The target was a TIGR00270 family protein.

Target sequence: MECELCGLVLDTERKVSVGGSTVSVCEHCTRYGKEIFTRNVEASKIGQSNYKIPEEAFLVDDFGKMISQQRQKLEMTQKEFGVFLGVKLSELKMIENGKLRPDDTTVKKMGNKLGLSLFE

Starting minibinder sequence: HHLSEEEILKEMKEEILEEIVRILNKMFDKRFEKEKKLYEQGEITEEELDQYEIAYYQQMLDIMVEARKLLQ

Predicted structure:
């Protein structure tokens, strides 16, 4: 099978949503769409592709508080900070209150955007 | 309810800063695409890609600090 975006021969099939359509793409082209996630299928594909997954990574203590403190240091509102991080305002509020833990991919992106190590 | 002039100005400044963040996100995503392509081509490592991303967002934060000073 071939990637519908770049034409590379695929060893594993990955499906993403692009403009409301589901297409089969290679690992590199998943960045151009929202990957369709299922609880067990996503984990299986990651293990098969030898992706580096931080299996032993743990969030720092009081992750939500650290995020809120960084926002306050930057003098940003939650609305502004959510736009900066690419996180919905409602989700950011839950994150800062400790009620929602983002997935590891999101945490890594937040760390890169803030210049912080958010995993122990 | 009637907002004071100070409250209206504060809200306008916050909206301007929010829009500036949206514009900068779009510009930096476009710039970062070049480094993503280099990584996909094997020209740079994942660590080098992360370093570019960190540097781009630090530059964005520096710009936001200056933008906030101008709106005071």
């Amino acid at each position: 099978m071939e990637c519908e975006l770049c034409g590379l021969v695929l060893d594993t099939e990955r499906k993403v949503s692009v403009g409301g359509s589901t297409v089969s793409v290679c690992e590199h082209c998943t960045r151009y769409g929202k990957e369709i996630f299922t609880r067990n299928v996503e984990a299986s594909k990651i293990g098969q592709s030898n992706y580096k997954i931080p299996e032993e990574a743990f969030l720092v203590d009081d992750f939500g508080k650290m995020i809120s403190q960084q926002r306050q240091k930057l003098e940003m509102t939650q609305k502004e900070f959510g736009v900066f991080l690419g996180v919905k305002l409602s989700e950011l509020k839950m994150i800062e209150n400790g009620k929602l833990r983002p997935d590891d991919t999101t945490v890594k992106k937040m760390g890169n955007k803030l210049g912080l190590s958010l995993f122990e | 309810h009637h907002l004071s002039e100070e409250e209206i100005l504060k809200e306008m400044k916050e909206e301007i800063l929010e829009e500036i963040v949206r514009i900068l996100n779009k510009m930096f995503d476009k710039r970062f695409e070049k480094e993503k392509k280099l990584y996909e081509q094997g020209e740079i490592t994942e660590e080098e890609l992360d370093q570019y991303e960190i540097a781009y967002y630090q530059q964005m934060l520096d710009i936001m600090v200056e933008a906030r000073k101008l709106l005071q």

All structures and outcomes described here were computed predictions, not experimental measurements.

## Variant 1: E18Q/L61S

The double mutation E18Q/L61S gave a large predicted loss against the starting design, the first template. Binder Glu18, on helix 1, had rested against target Lys79 and Val83, and binder Leu61, on helix 2, against target Leu74 and Phe84. The variant could not be placed reliably. Serine may have given up useful hydrophobic contact, but neither mutation was isolated.

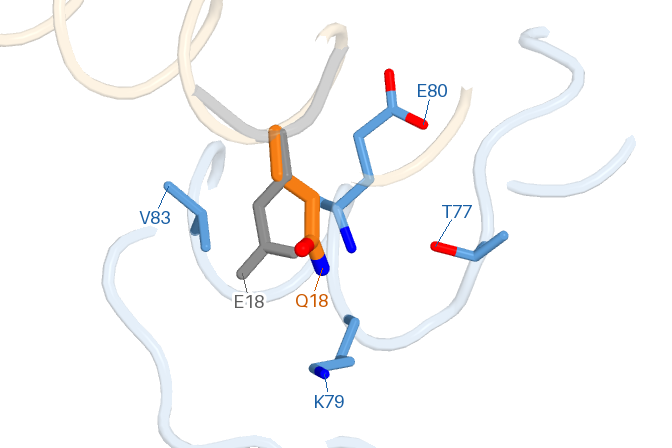
E18Q laid onto the earlier pose, with the old side chain gray, the new one orange, and target Thr77, Lys79, Glu80 and Val83 blue. Throughout, dashed lines are the polar contacts of just the one model drawn; some don't hold up in repeat predictions, and the text doesn't count them.

## Variant 2: M60I

With M60I, predicted binding was stronger. Both methionine and isoleucine at this helix 2 position lay against target Phe84, so the contacts did not explain the gain. A less flexible, branched side chain may have suited the aromatic ring better. The variant became the template.

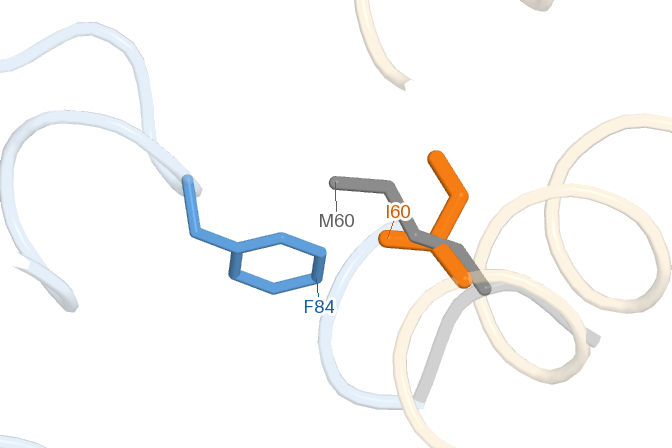
M60I beside target Phe84.

## Variant 3: L17F/E18W

Predicted binding was far weaker with L17F/E18W. In helix 1 of the template, Leu17 grazed target Glu80 and Glu18 met target Lys79. No dependable binding mode emerged for the variant, perhaps because neighboring aromatic side chains were too bulky here.

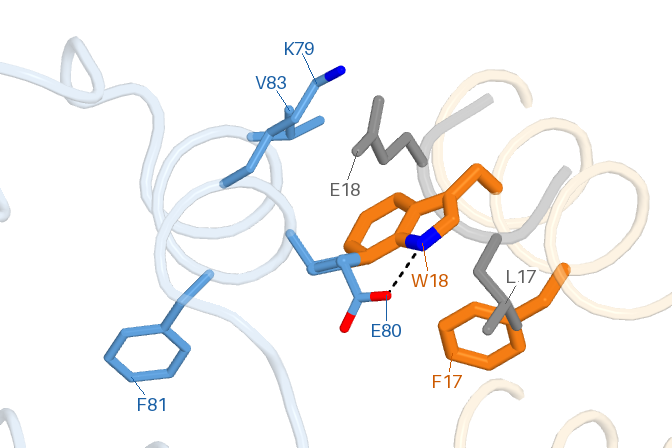
E18W and L17F with target Lys79, Glu80, Phe81 and Val83.

## Variant 4: E18K

The charge reversal E18K produced a large predicted loss. Binder Glu18 had adjoined target Lys79, and with lysine in its place the complex was no longer modelled with confidence. Repulsion between positive side chains was a plausible cause.

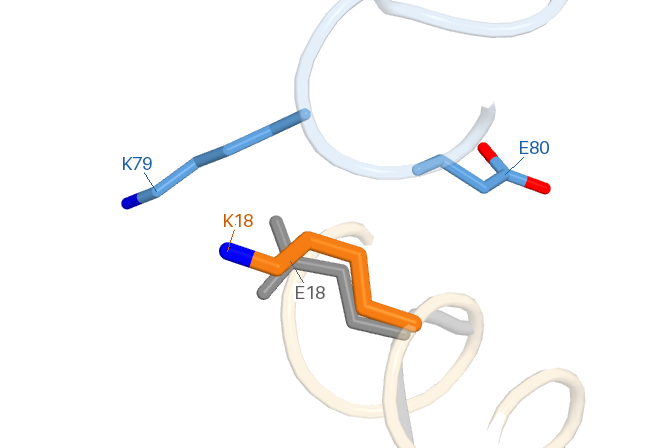
E18K superimposed on the earlier pose, near target Lys79 and Glu80.

## Variant 5: D50E

D50E left predicted binding essentially unchanged and was not retained. On binder helix 2, the longer glutamate kept the hydrogen bond to target Asn112, lay against that residue and reached target Lys108 in a salt bridge. However, the binder shifted and its Glu53 lost packing contact with Asn112, possibly cancelling the benefit.

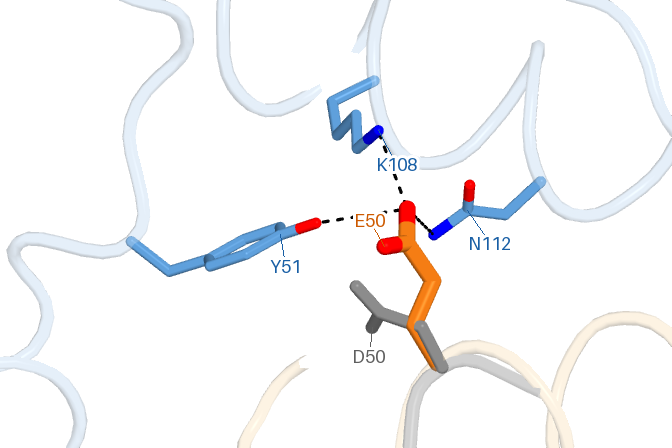
D50E with target Tyr51, Lys108 and Asn112, the old binder laid onto the new pose.

## Variant 6: I54V

I54V made no appreciable difference to predicted binding, and the template kept Ile54. Valine still touched target Asn112 from helix 2, suggesting that isoleucine's extra carbon contributed little.

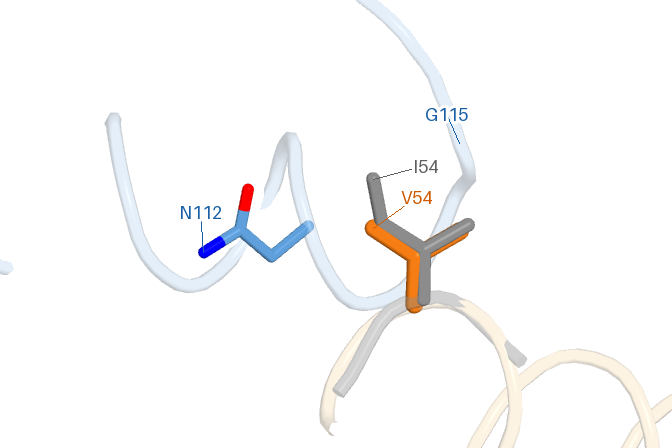
I54V near target Asn112 and Gly115.

## Variant 7: Y57Q

A predicted loss followed Y57Q. Glutamine on binder helix 2 contacted target Phe84 and Lys113, as tyrosine had, although the binder moved. The unchanged partners offered no clear explanation; the flexible side chain may have fitted them less well.

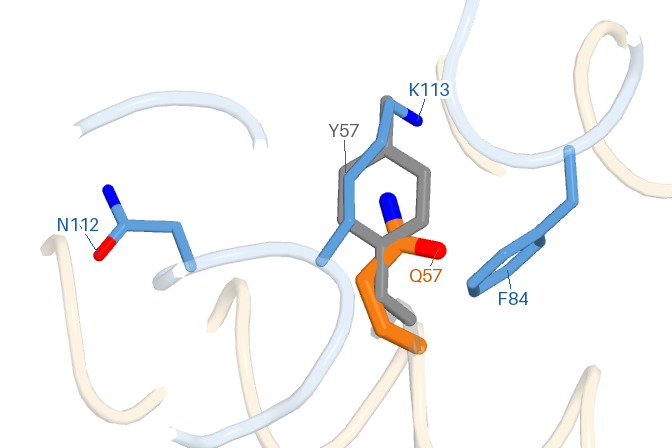
Y57Q with target Phe84, Asn112 and Lys113.

## Variant 8: V21Q

V21Q made predicted binding much weaker. Val21 on binder helix 1 had nestled against target Glu80, Val83 and Phe84, whereas the variant had no trustworthy placement. Burying an amide in these largely nonpolar surroundings probably cost hydrogen bonds to water without replacing them.

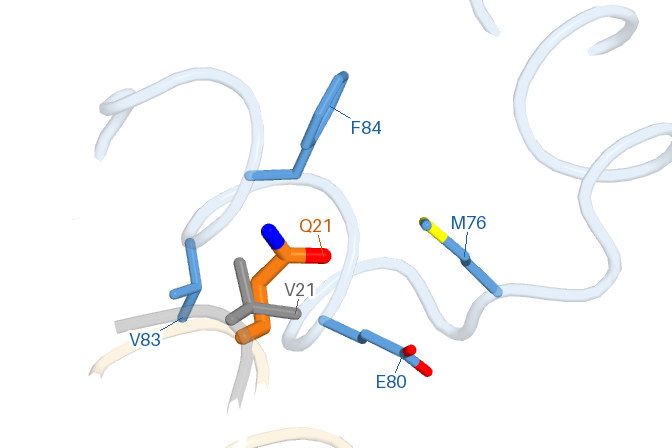
V21Q with target Met76, Glu80, Val83 and Phe84.

## Variant 9: E18V

E18V brought a predicted gain. Valine preserved the contact with target Lys79 and added one with target Glu80. As the binder shifted, its Glu14 hydrogen-bonded to target Thr77 and met Lys79, while its Leu17 settled against Glu80. A compact, uncharged side chain may have let helix 1 sit more snugly on this charged surface. The template now carried E18V/M60I.

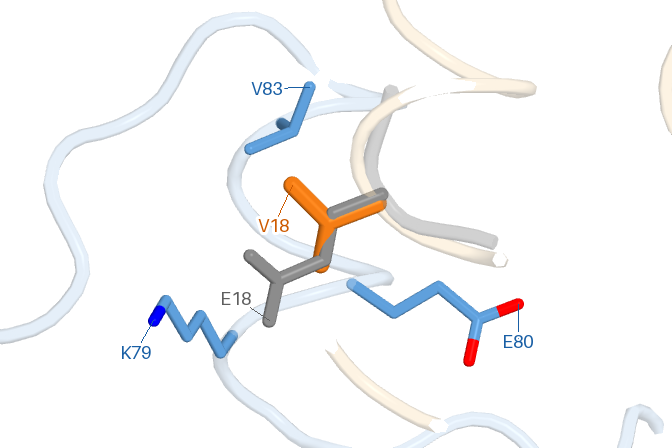
E18V beside target Lys79, Glu80 and Val83.

## Variant 10: E53D

Predicted binding was weaker with E53D. Aspartate on binder helix 2 retained glutamate's hydrogen bond to target Asn112 but no longer lay against it, and binder Asp50 lost its own hydrogen bond to that residue. Since charge was conserved, side-chain reach seemed to matter.

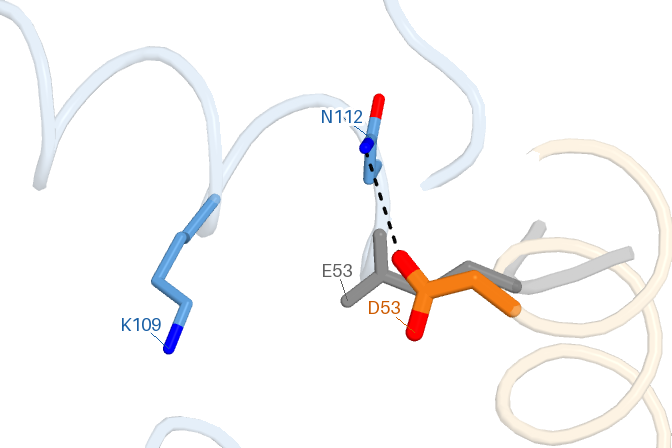
E53D near target Lys109 and Asn112.

## Variant 11: V18M/R68F

The outcome of V18M/R68F was a large predicted loss. Binder Val18 had contacted target Lys79 and Glu80. Arg68, on binder helix 2, had lain along target Glu75 and Met76, hydrogen-bonded to the Glu75 backbone and formed a salt bridge with Glu80. Phenylalanine could supply neither polar interaction, but the variant's placement was uncertain and methionine may also have contributed.

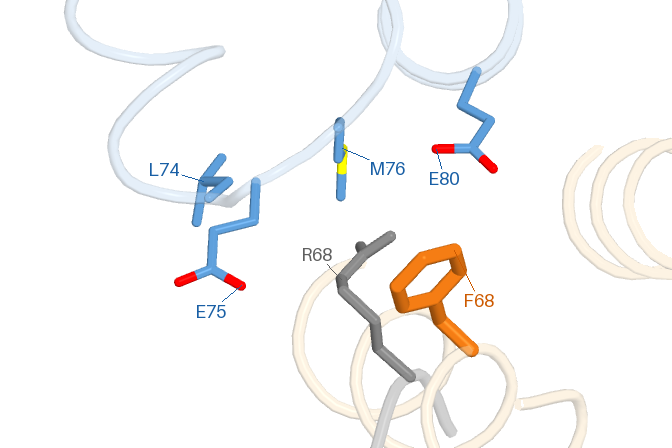
R68F with target Leu74, Glu75, Met76 and Glu80.

## Variant 12: I54L

I54L weakened predicted binding. Leucine touched target Gly33 instead of Asn112, and binder Met64 parted from target Met76. Together with the tolerance for valine, this suggested that position 54 preferred branching close to the backbone.

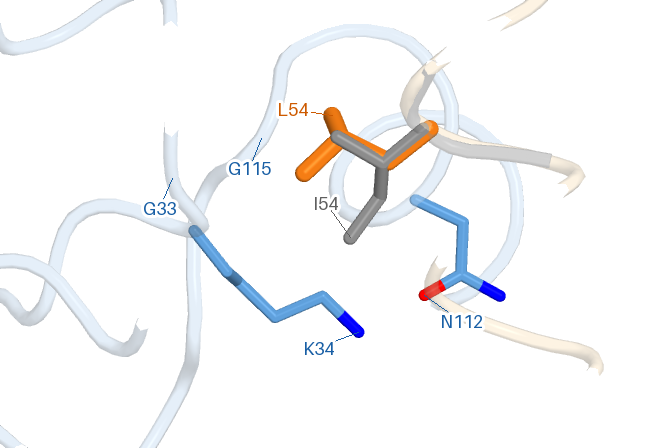
I54L with target Gly33, Lys34, Asn112 and Gly115, the old binder overlaid on the new pose.

## Variant 13: R68L

With R68L, predicted binding was far weaker. Leucine kept only arginine's contact with target Met76, forfeiting the interactions with Glu75 and the salt bridge to Glu80. Binder Arg22 and Leu61 also lost touch with target Val83 and Leu74, respectively. Binder Met64 gained contact with target Phe84, and binder Glu14 came against the like-charged Glu80. Nonpolar contact apparently could not replace arginine's polar anchoring.

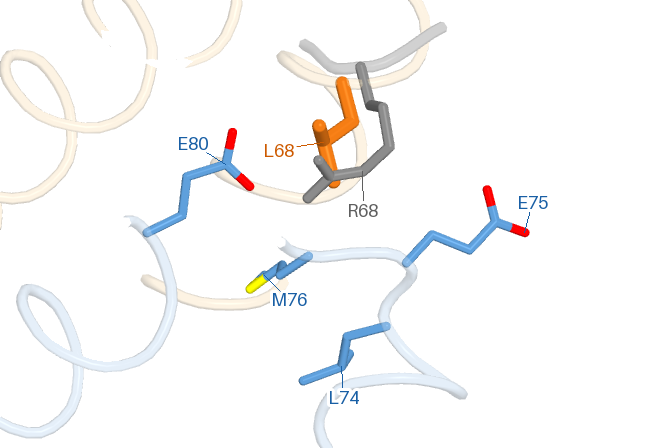
R68L beside target Leu74, Glu75, Met76 and Glu80.

## Variant 14: L17T/E53N

L17T/E53N led to a large predicted loss. Binder Thr17 stayed against target Glu80 and added a hydrogen bond to it, and binder Ile54 reached target Gly115. Binder Asn53, however, only brushed target Asn112, without glutamate's hydrogen bond. This echoed the shortening in E53D, although the effects of the two mutations could not be separated.

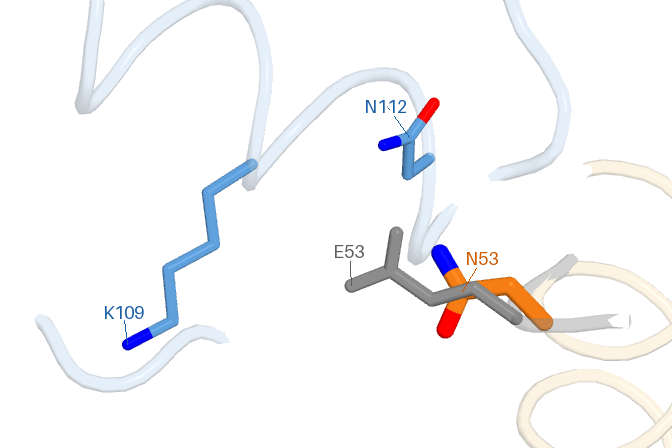
E53N near target Lys109 and Asn112.

## Variant 15: V21P

For V21P, the result was a predicted loss. Proline maintained valine's contacts with target Val83 and Phe84. Binder Met64 also met Phe84, while binder Glu14 lost contact with target Lys79. Proline lacks a backbone amide hydrogen and may have strained helix 1.

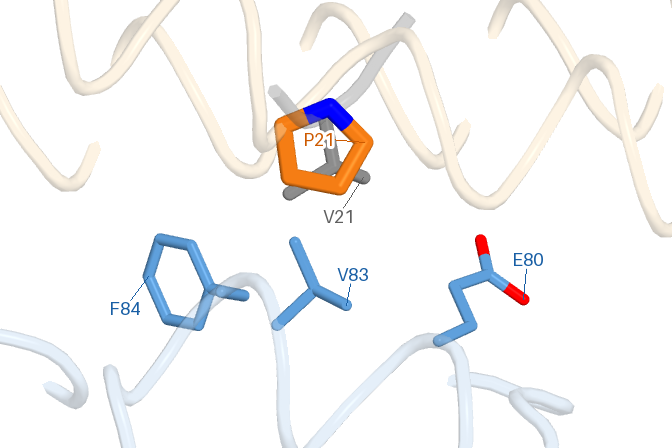
V21P with target Glu80, Val83 and Phe84.

## Variant 16: L17I/Y57K

Predicted binding became much weaker with L17I/Y57K. Binder Ile17 still met target Glu80, and binder Lys57 still met target Phe84 and Lys113, but now set a positive charge beside that lysine. The binder shifted: its Glu14 touched Glu80, its Arg22 left target Val83, and its Asp50 and Ile54 lost interactions with target Asn112. Charge repulsion was a plausible contributor, though neither mutation was tested alone.

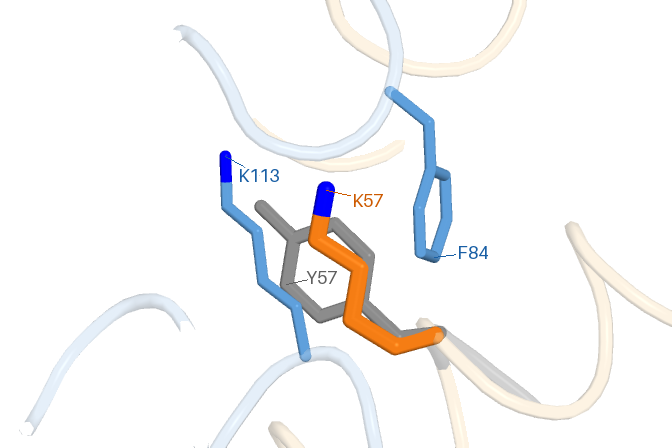
Y57K with target Phe84 and Lys113, the old binder superimposed on the new pose.

## Variant 17: V21L/Y57N

V21L/Y57N gave a predicted gain. Binder Leu21 kept contact with target Phe84 and exchanged Val83 for Glu80. Binder Asn57 retained tyrosine's partners, target Phe84 and Lys113, and added a hydrogen bond to the lysine. The binder moved, bringing its Glu14 against the similarly charged Glu80. Fuller hydrophobic packing, the new hydrogen bond or both may have outweighed that repulsion. Both mutations were carried forward.

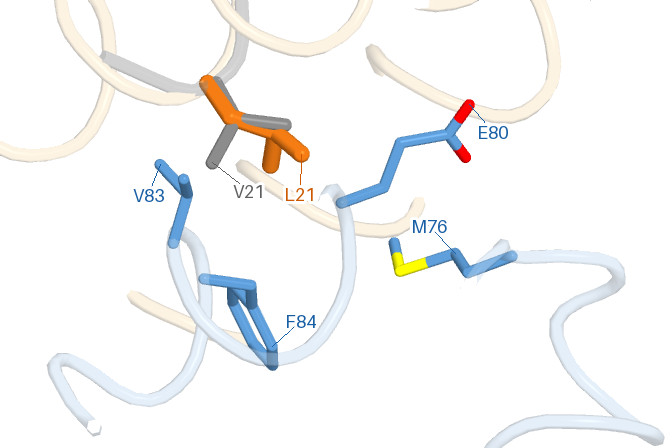
V21L beside target Met76, Glu80, Val83 and Phe84.

## The resulting design

The best design, E18V/V21L/Y57N/M60I, had a confidently modelled interface and far stronger predicted binding than the start.

Final sequence: HHLSEEEILKEMKEEILVEILRILNKMFDKRFEKEKKLYEQGEITEEELDQYEIAYNQQILDIMVEARKLLQ

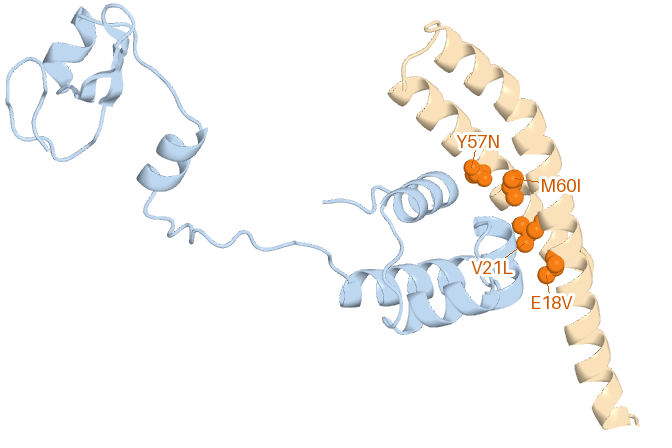
The whole final complex, with the target pale blue, the binder pale orange and side chains that differ from the start as orange spheres.

The predictions favored a binder that surrounded target Phe84 with mostly aliphatic side chains: leucine at 21, isoleucine at 60 and the original leucine at 61. Beside them, asparagine at 57 hydrogen-bonded to target Lys113, though it and Leu21 were supported only as a pair. At binder position 18, compact valine was preferred against target Lys79 and Glu80.

Polar anchors flanked this center. The predictions favored arginine at binder position 68 for target Glu75 and Glu80, and glutamate at 53 for target Asn112. Nearby, binder position 50 accepted either acidic residue, and 54 either isoleucine or valine.

Single mutations argued against lysine at 18, glutamine or proline at 21, aspartate at 53, leucine at 54 or 68, and glutamine at 57. Paired mutations cautioned, less conclusively, against aromatic bulk at 17 and 18, positive charge at 57 and a small polar residue at 61.